# Fitting a minibinder to a charged patch on a PAS domain

How do you grip a surface where greasy side chains lie among arginines and lysines? Covering the nonpolar parts pushes water aside, but it can also strip water from the charges next door, which then need partners. That was the problem posed by this site on a PAS domain-containing protein from Catalimonadaceae.

Target sequence: MSVSKNIPEKVLSPILCWDVYSMFLLERKNEAKKNNDLRSLEKLHKQYHWQIELEAILSSSYEALVVTDSQQTICWVNDGFTQMTGYPASFALGRRPVFLQGKNTSPETKALIRQKLVQKKFCAADIVNYRKNGEEYLCHVEIHPVFDNQNQLAHFLALEKEALLIQNT

Starting binder, 66 residues: SEREEIERRKAVLRARLSVVDARIEEVANSGDDSESSKELMKRLVSIESSIDHALFELKDKEAKLQ

Predicted starting complex, target first:
């Protein structure tokens, strides 16, 4: 009954078609993710009167987004944060990001980041973090200070992506 | 009660955190780039991390009481 019917279309449409289609789907998925993140951040932008160009900042490559208040307490994360770290948003909200750090996190890197945030300056760094399951990973962070319409520091916006532990470049 | 003890311990840790964070701000804004200043910053951030960790443990303990 079901045994005999179809010659798989794969025989007739080789790997090239699948590669192009797979890349198209990935591009559509990435655009949808970015647009969803932008929509969420635009709500915060309106609520807190941010003075920042969100589309320009989000043009950078990222996998996870974190927003903290001026004291580094997490107030919003995207779905990519949970996918990267294993922590649900409900765990992260109301905490400082120190729970991601561990044994091999560089004290020099932590001090540099902290200094830049105190100075209300942009910071880019590679920091060793730990997922909820304990797995070590290298996180590239780009942290933007976000000021409101009265030029007061309101939040920090971090763009994060996983980097290779072996940096041969 | 145990809940009151947890709140008392959190208050002590928050007071210590406030002092450490004030020192971090002073050092970070001082303009001093000496090796002793960098070492002090590392130590202050380490203390801050320890206090944050202790506060997280108390928050988890408090959640288990409910």
């Amino acid at each position: 009954m079901s045994v005999s019917k179809n010659i798989p279309e794969k025989v007739l449409s080789p790997i090239l078609c699948w590669d192009v289609y797979s890349m198209f789907l990935l591009e559509r998925k990435n655009e949808a993710k970015k647009n969803n993140d932008l929509r969420s951040l635009e709500k915060l932008h309106k609520q807190y009167h941010w003075q920042i160009e969100l589309e320009a900042i989000l043009s950078s490559s990222y996998e996870a987004l974190v927003v903290t208040d001026s004291q580094q307490t997490i107030c919003w994360v995207n779905d990519g944060f949970t996918q990267m770290t294993g922590y649900p948003a409900s765990f992260a909200l109301g905490r400082r990001p120190v729970f991601l750090q561990g044994k091999n996190t560089s004290p020099e890197t932590k001090a540099l980041i902290r200094q830049k945030l105190v100075q209300k300056k942009f910071c880019a760094a590679d920091i060793v973090n730990y997922r909820k399951n304990g797995e070590e990973y290298l996180c590239h962070v780009e942290i933007h200070p976000v000021f409101d319409n009265q030029n007061q520091l309101a939040h920090f916006l971090a763009l994060e992506k996983e980097a290779l532990l072996i940096q041969n470049t | 009660s145990e809940r009151e003890e947890i709140e008392r311990r959190k208050a002590v840790l928050r007071a210590r955190l406030s002092v450490v964070d004030a020192r971090i701000e002073e050092v970070a804004n001082s303009g001093d780039d000496s090796e002793s200043s960098k070492e002090l910053m590392k130590r202050l951030v380490s203390i801050e991390s320890s206090i944050d960790h202790a506060l997280f443990e108390l928050k988890d303990k408090e959640a288990k009481l409910q």

The binder presented two helices to the target. The target's Arg95 and Arg96 lay in a loop beside helical Val98, while another helical stretch carried Glu108, Lys110, Ala111, Arg114 and Val118.

A script chose the edits, making each mutant from the running best. All structures and outcomes here were computed, and none was confirmed by experiment.

## 1. Lys38

The lysine 38 to phenylalanine variant was predicted to engage the target about as strongly as the starting design. On the binder's second helix, Lys38 had no steady partner. The ring reached the target's Glu108 and Ala111, but the added contact brought no clear gain, and the edit was dropped.

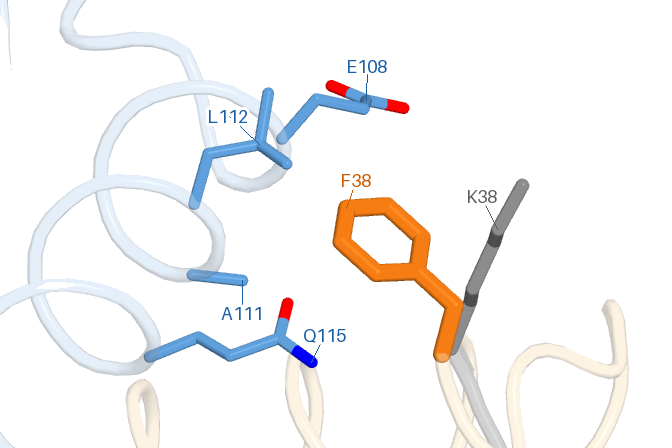
Lysine 38 to phenylalanine near Glu108 and Ala111, with the old side chain gray, the new one orange and target residues blue. Here and below, any dashes link polar atoms that lie close in one sampled model; the discussion ignores those that don't recur across predictions.

## 2. His53

Consider histidine 53 to leucine: predicted affinity rose, making this the running best. Histidine had made no lasting contact from the second helix, whereas leucine settled against the target's Val98. A compact aliphatic side chain probably suited that nonpolar spot better than a polar ring.

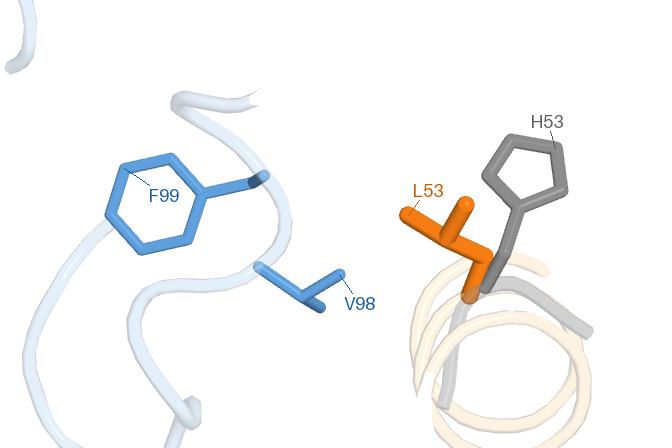
Histidine 53 to leucine beside the target's Val98 and Phe99.

## 3. Met41, Phe56 and Asp60

Introduced together, methionine 41 to threonine, phenylalanine 56 to tryptophan and aspartate 60 to tyrosine were a large setback for predicted binding. Thr41 kept the target's Ala111 but lost Gln115. Trp56 touched Arg95 but gave up Arg96 and Val98, and Tyr60 forfeited a salt bridge to Arg95. Any of these second-helix losses could have mattered, and all three edits were discarded.

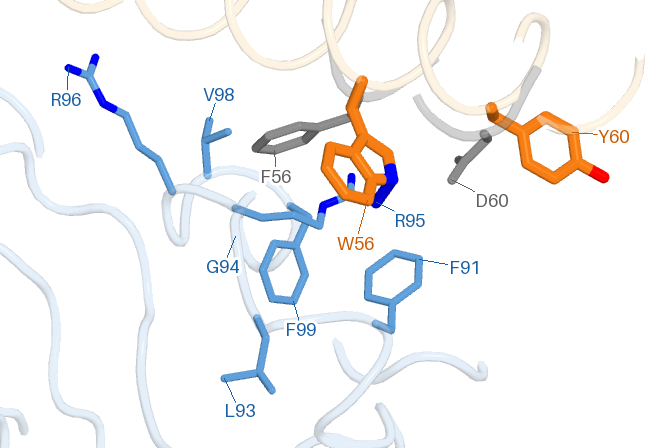
Phenylalanine 56 to tryptophan and aspartate 60 to tyrosine near the target's Arg95, Arg96 and Val98.

## 4. Ser49

As far as predicted binding went, serine 49 to asparagine was neutral. This second-helix serine had hydrogen-bonded to the target's Lys110; asparagine bonded to Gln101 instead and touched Val98. It looked like an even trade, and serine stayed.

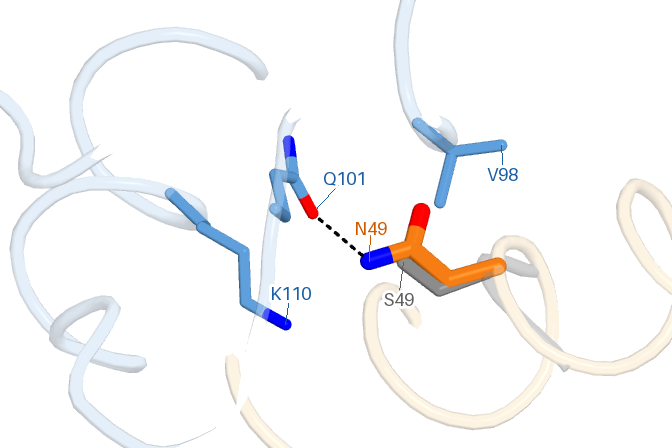
Serine 49 to asparagine among the target's Val98, Gln101 and Lys110.

## 5. Asp21, Ser49 and Phe56

With aspartate 21 to glutamate, serine 49 to asparagine and phenylalanine 56 to asparagine, the binder's modelled grip matched that of the running best, which stayed in place. On the first helix, Glu21 kept the salt bridge to the target's Arg96 but lost the one to Arg114. Asn49 again swapped partners, and Asn56 touched only Arg95. The ring at 56 was apparently dispensable, at least in this combination.

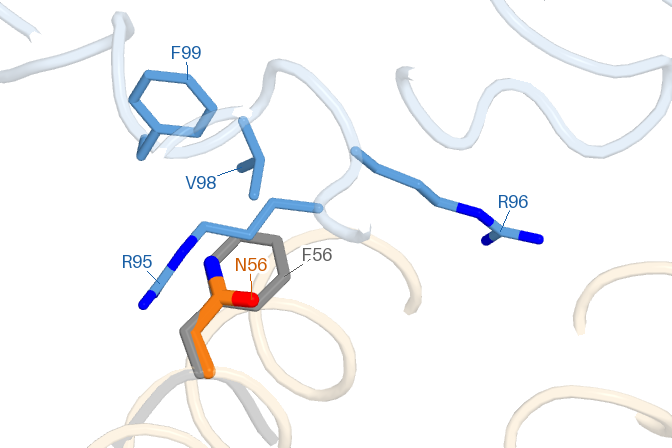
Phenylalanine 56 to asparagine near the target's Arg95, Arg96 and Val98.

## 6. Met41, Lys42 and Phe56

Take methionine 41 to phenylalanine, lysine 42 to isoleucine and phenylalanine 56 to tyrosine. Predicted affinity fell steeply, and the mutant was rejected. The binder shifted pose: Phe41 met the target's Phe147 and Asn151, Ile42 met Gln51, and Tyr56 hydrogen-bonded to Asp126. Their original contacts vanished, including Lys42's salt bridge to the target's Glu108, but no single edit could be blamed.

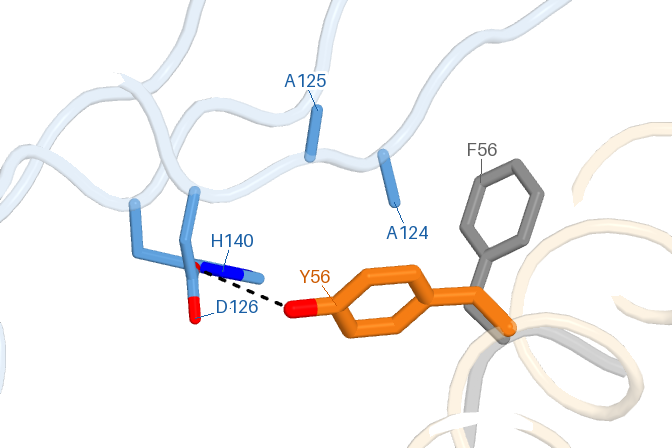
Phenylalanine 56 to tyrosine near the target's Ala124, Ala125, Asp126 and His140, with the old binder laid onto the new pose.

## 7. Ile24, Glu25 and Val45

Isoleucine 24 to leucine, glutamate 25 to glutamine and valine 45 to alanine dealt predicted binding a heavy blow and were dropped. The mutant could not be placed reliably. Previously, Ile24 and Val45 had flanked the target's Arg114 from separate helices, with Val45 also touching Lys110 and Glu25 resting on Val118. Disturbing the fit around Arg114 was one possible cause.

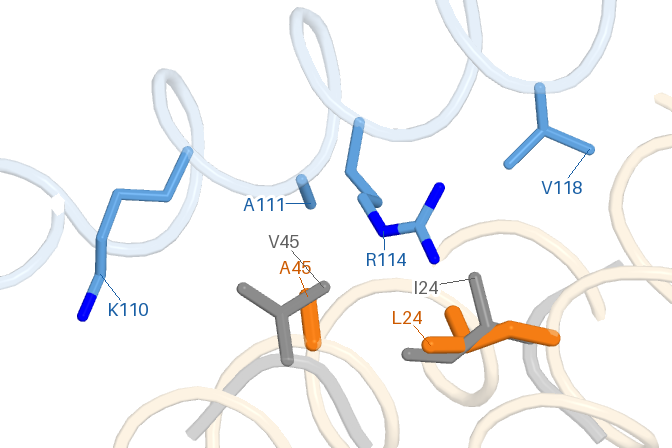
Valine 45 to alanine and isoleucine 24 to leucine near the target's Lys110, Arg114 and Val118.

## 8. Asp21, Asp52 and Lys59

For computed binding, aspartate 21 to tryptophan, aspartate 52 to tyrosine and lysine 59 to histidine were strongly detrimental. Trp21 lay against the target's Gln71 and Arg114, and Tyr52 hydrogen-bonded to Arg96, but the aspartates' salt bridges were gone. His59 eased a like-charge encounter with the target's Arg95, apparently too little to compensate. None was kept.

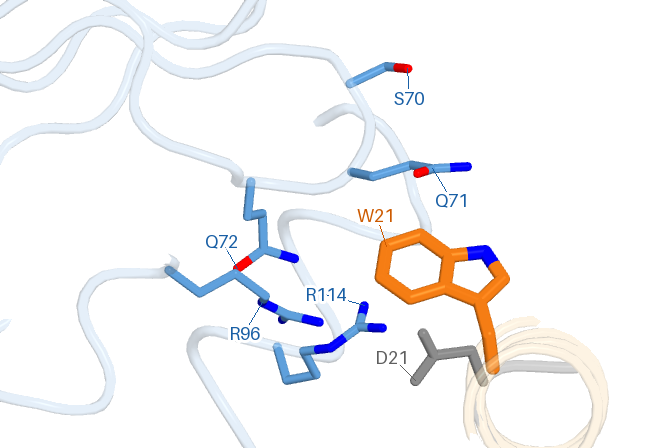
Aspartate 21 to tryptophan near the target's Gln71, Arg96 and Arg114.

## 9. Gln66

The glutamine 66 to asparagine variant was expected to bind about as well as the running best. Neither amide made steady target contact from the binder's tail, so glutamine remained.

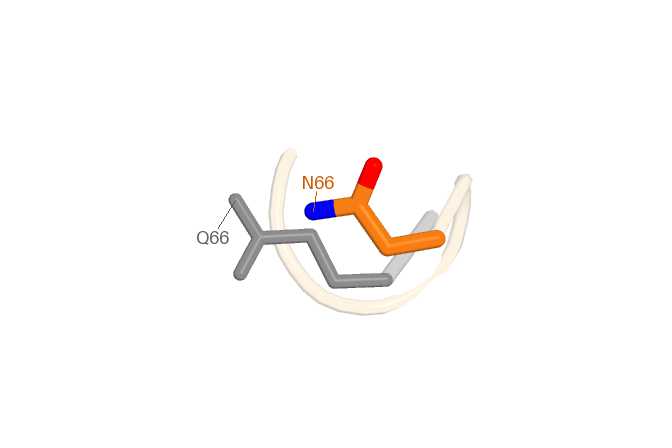
Glutamine 66 to asparagine, with no target residue close enough to draw.

## 10. Glu48

With glutamate 48 to glutamine, predicted affinity dropped sharply. From the second helix, Glu48 had formed salt bridges to both Arg96 and Arg114 of the target. Gln48 ended up in another pose, against Lys121 and hydrogen-bonded to the backbone of Phe122. Glutamine has nearly the same shape without the charge, suggesting that this charge anchored the binder. Glutamate stayed.

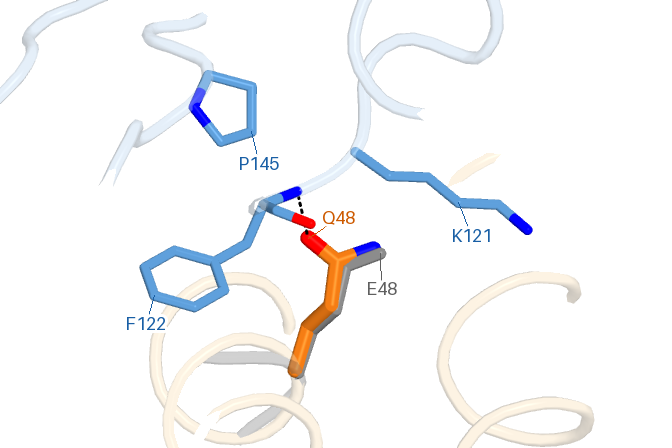
Glutamate 48 to glutamine near the target's Lys121 and Phe122, with the old binder laid onto the new pose.

## 11. Leu17, Ala28 and Phe56

Leucine 17 to aspartate, alanine 28 to aspartate and phenylalanine 56 to glutamate set predicted binding far back and were discarded. No trustworthy pose emerged. Leu17 had only grazed the target's Arg96, and Phe56 had covered the Arg95 region. Ala28, on the first helix, had nestled against Gln115 and Val118, where burying a charge might have been costly.

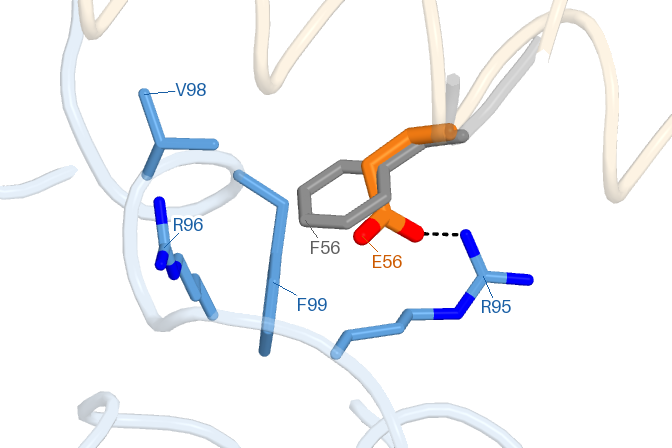
Phenylalanine 56 to glutamate near the target's Arg95, Arg96 and Val98.

## 12. Asp21, Ile24 and Asp52

Aspartate 21 to methionine, isoleucine 24 to arginine and aspartate 52 to methionine were very harmful to modelled binding and were not retained. The binder's position became uncertain. The edits removed acidic partners of the target's Arg96 and put a positive charge where Ile24 had touched Arg114, plausibly turning attraction into repulsion.

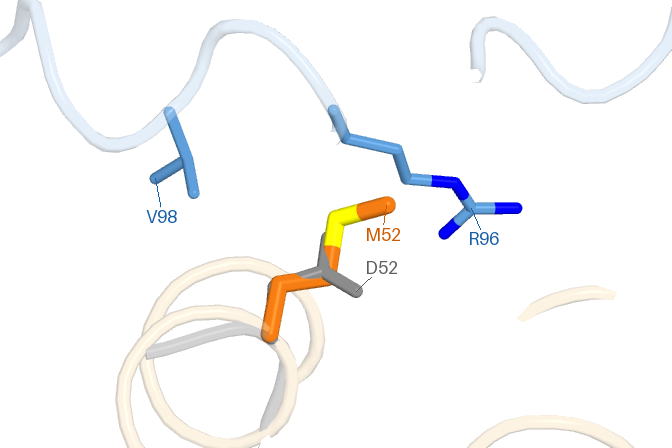
Aspartate 52 to methionine near the target's Arg96 and Val98, with the variant laid onto the earlier pose.

## 13. Ala28, Asn29 and Leu53

The mutant carrying alanine 28 to serine, asparagine 29 to serine and leucine 53 to tyrosine was predicted to engage the target far less strongly, and was rejected. Ser28 kept the target's Val118 but lost Gln115 and a backbone hydrogen bond to Gln119, while position 29 stayed marginal. Tyr53 only skimmed Val98, and the binder's Phe56 slid from Arg96 and Val98 toward Phe91. Both ends of the interface seemed to loosen.

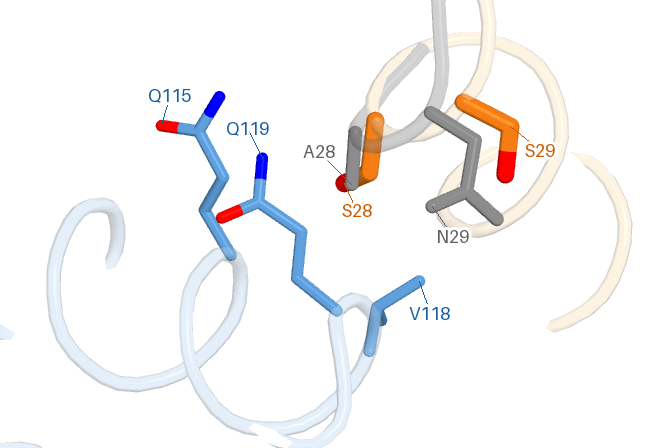
Alanine 28 to serine and asparagine 29 to serine near the target's Gln115, Val118 and Gln119.

## 14. Ala15

Alanine 15 to glycine neither raised nor lowered predicted affinity appreciably. This first-helix position had no steady target contact either way, and alanine was retained.

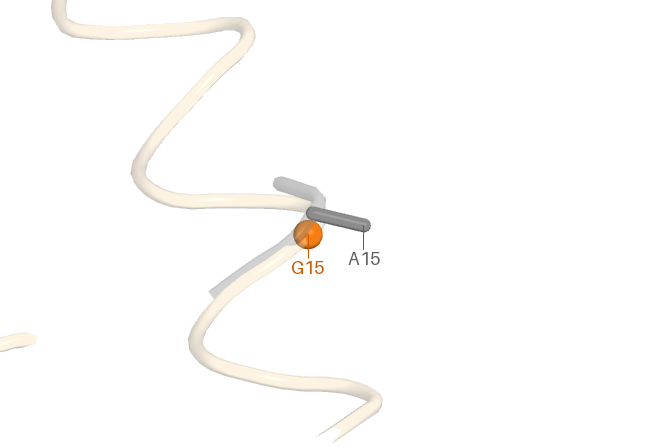
Alanine 15 to glycine, with no target residue near enough to show.

## 15. Leu17, Lys42 and Asp52

Leucine 17 to tryptophan, lysine 42 to isoleucine and aspartate 52 to tyrosine were a major setback for predicted binding and were dropped. Trp17 merely brushed the target. Ile42 and Tyr52 kept their neighbors but could not form the salt bridges to the target's Glu108 and Arg96. The binder's Asp21 and Phe56 also let go of Arg96, so the damage may have spread beyond the edited positions.

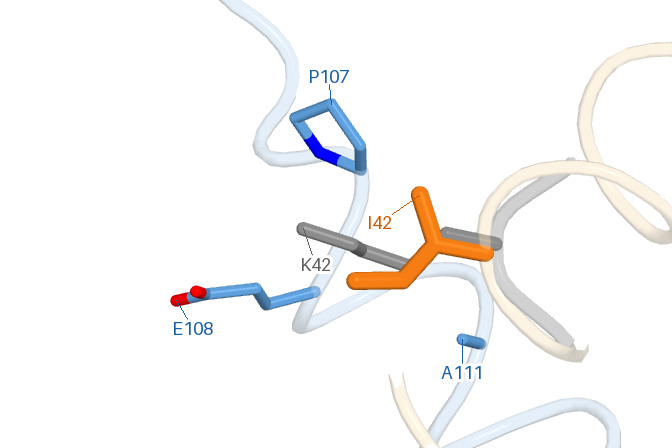
Lysine 42 to isoleucine near the target's Pro107, Glu108 and Ala111.

## 16. Leu53

For predicted binding, leucine 53 to phenylalanine was detrimental, so leucine stayed. The ring hardly reached the target's Val98, and the binder's Phe56 again left Arg96 and Val98 for Phe91. Tyr53 had accompanied the same shift, suggesting that this spot needed the right shape as well as nonpolar character.

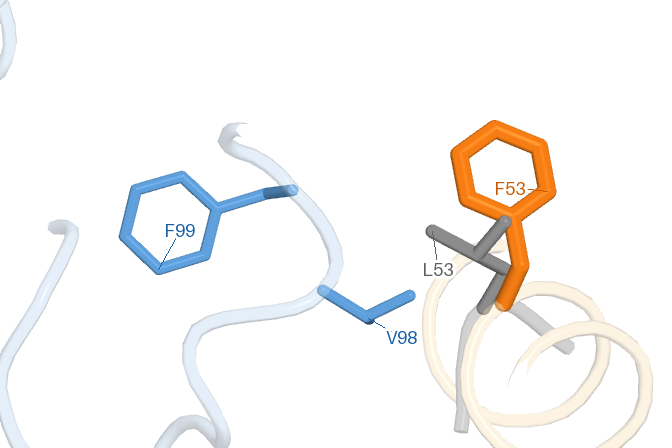
Leucine 53 to phenylalanine beside the target's Val98 and Phe99.

## 17. Asp21, Asp33 and Val45

The variant with aspartate 21 to tryptophan, aspartate 33 to leucine and valine 45 to aspartate was predicted to bind far more weakly and was set aside. It had no dependable pose. Asp33, in a loop, had lacked a steady partner. Likelier causes were the loss of Asp21's salt bridges or of Val45's nonpolar contact with the target's Lys110 and Arg114.

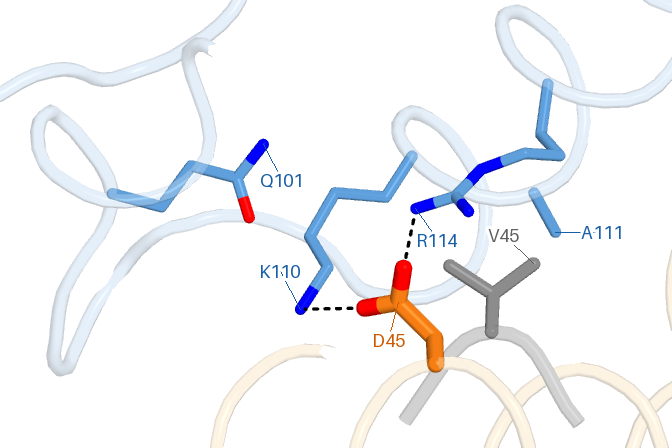
Valine 45 to aspartate near the target's Lys110, Ala111 and Arg114.

## 18. Lys38, Ser46 and Phe56

Consider lysine 38 to phenylalanine, serine 46 to glutamate and phenylalanine 56 to aspartate. Predicted affinity rose, and all three entered the running best. Phe38 lay against the target's Glu108, Ala111 and Leu112. Glu46 formed a salt bridge to Lys110 where serine had no partner, and Asp56 traded contact with Arg96 and Val98 for a salt bridge to Arg95. Since Phe38 alone had been neutral, the new charge pairs were a plausible explanation, though neither was tested separately.

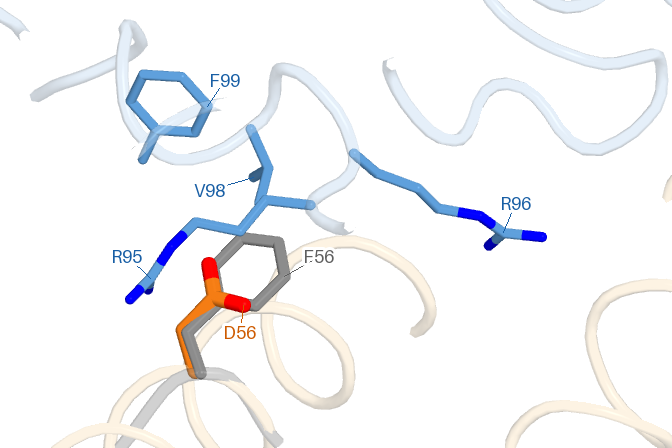
Phenylalanine 56 to aspartate near the target's Arg95, Arg96 and Val98.

## 19. Asp52

Aspartate 52 to valine was a neutral change for predicted binding and was not adopted. Valine kept this second-helix position against the target's Arg96 and Val98 but lost the salt bridge to Arg96. The binder's Asp21 and Glu48 may have sufficed for that arginine, which cautions against blaming earlier declines on the loss of Asp52's charge alone.

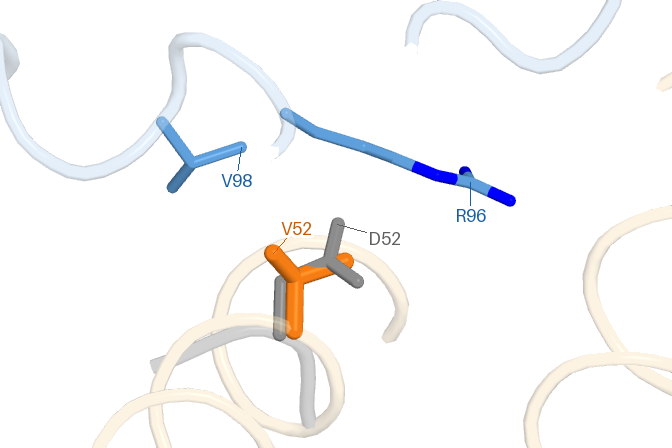
Aspartate 52 to valine beside the target's Arg96 and Val98.

## What this target wants

The best design was mutant 18, with Phe38, Glu46, Leu53 and Asp56 replacing the starting residues. It had a confidently modelled interface and was predicted to bind better than the start.

Final binder: SEREEIERRKAVLRARLSVVDARIEEVANSGDDSESSFELMKRLVEIESSIDLALDELKDKEAKLQ

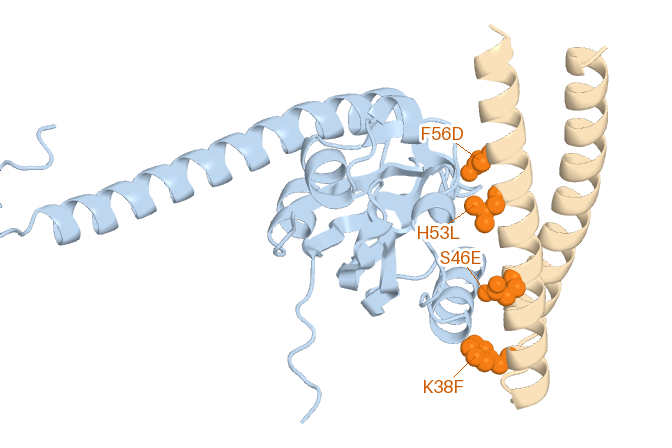
The final complex, with the target pale blue, the binder pale orange and side chains that differ from the start as orange spheres.

The predictions favored acidic side chains facing the target's positive charges. The clearest case was the binder's Glu48, between Arg96 and Arg114. With less direct evidence, they also favored an acid at 21 beside those arginines, Glu46 opposite Lys110, and Asp56 and Asp60 at Arg95.

Among those charges, the predictions favored modest nonpolar side chains, especially Leu53 against the target's Val98. The binder's Ile24 and Val45 around Arg114, Ala28 by Val118, and Met41 by Ala111 also looked worth keeping, although each was changed only alongside other edits. Position 49 accepted asparagine and position 52 accepted valine.

The predictions argued most clearly against neutralizing Glu48 or putting an aromatic ring at 53. Combinations that replaced several charge pairs with bulky residues, or put charges at the snug nonpolar positions, also fared poorly.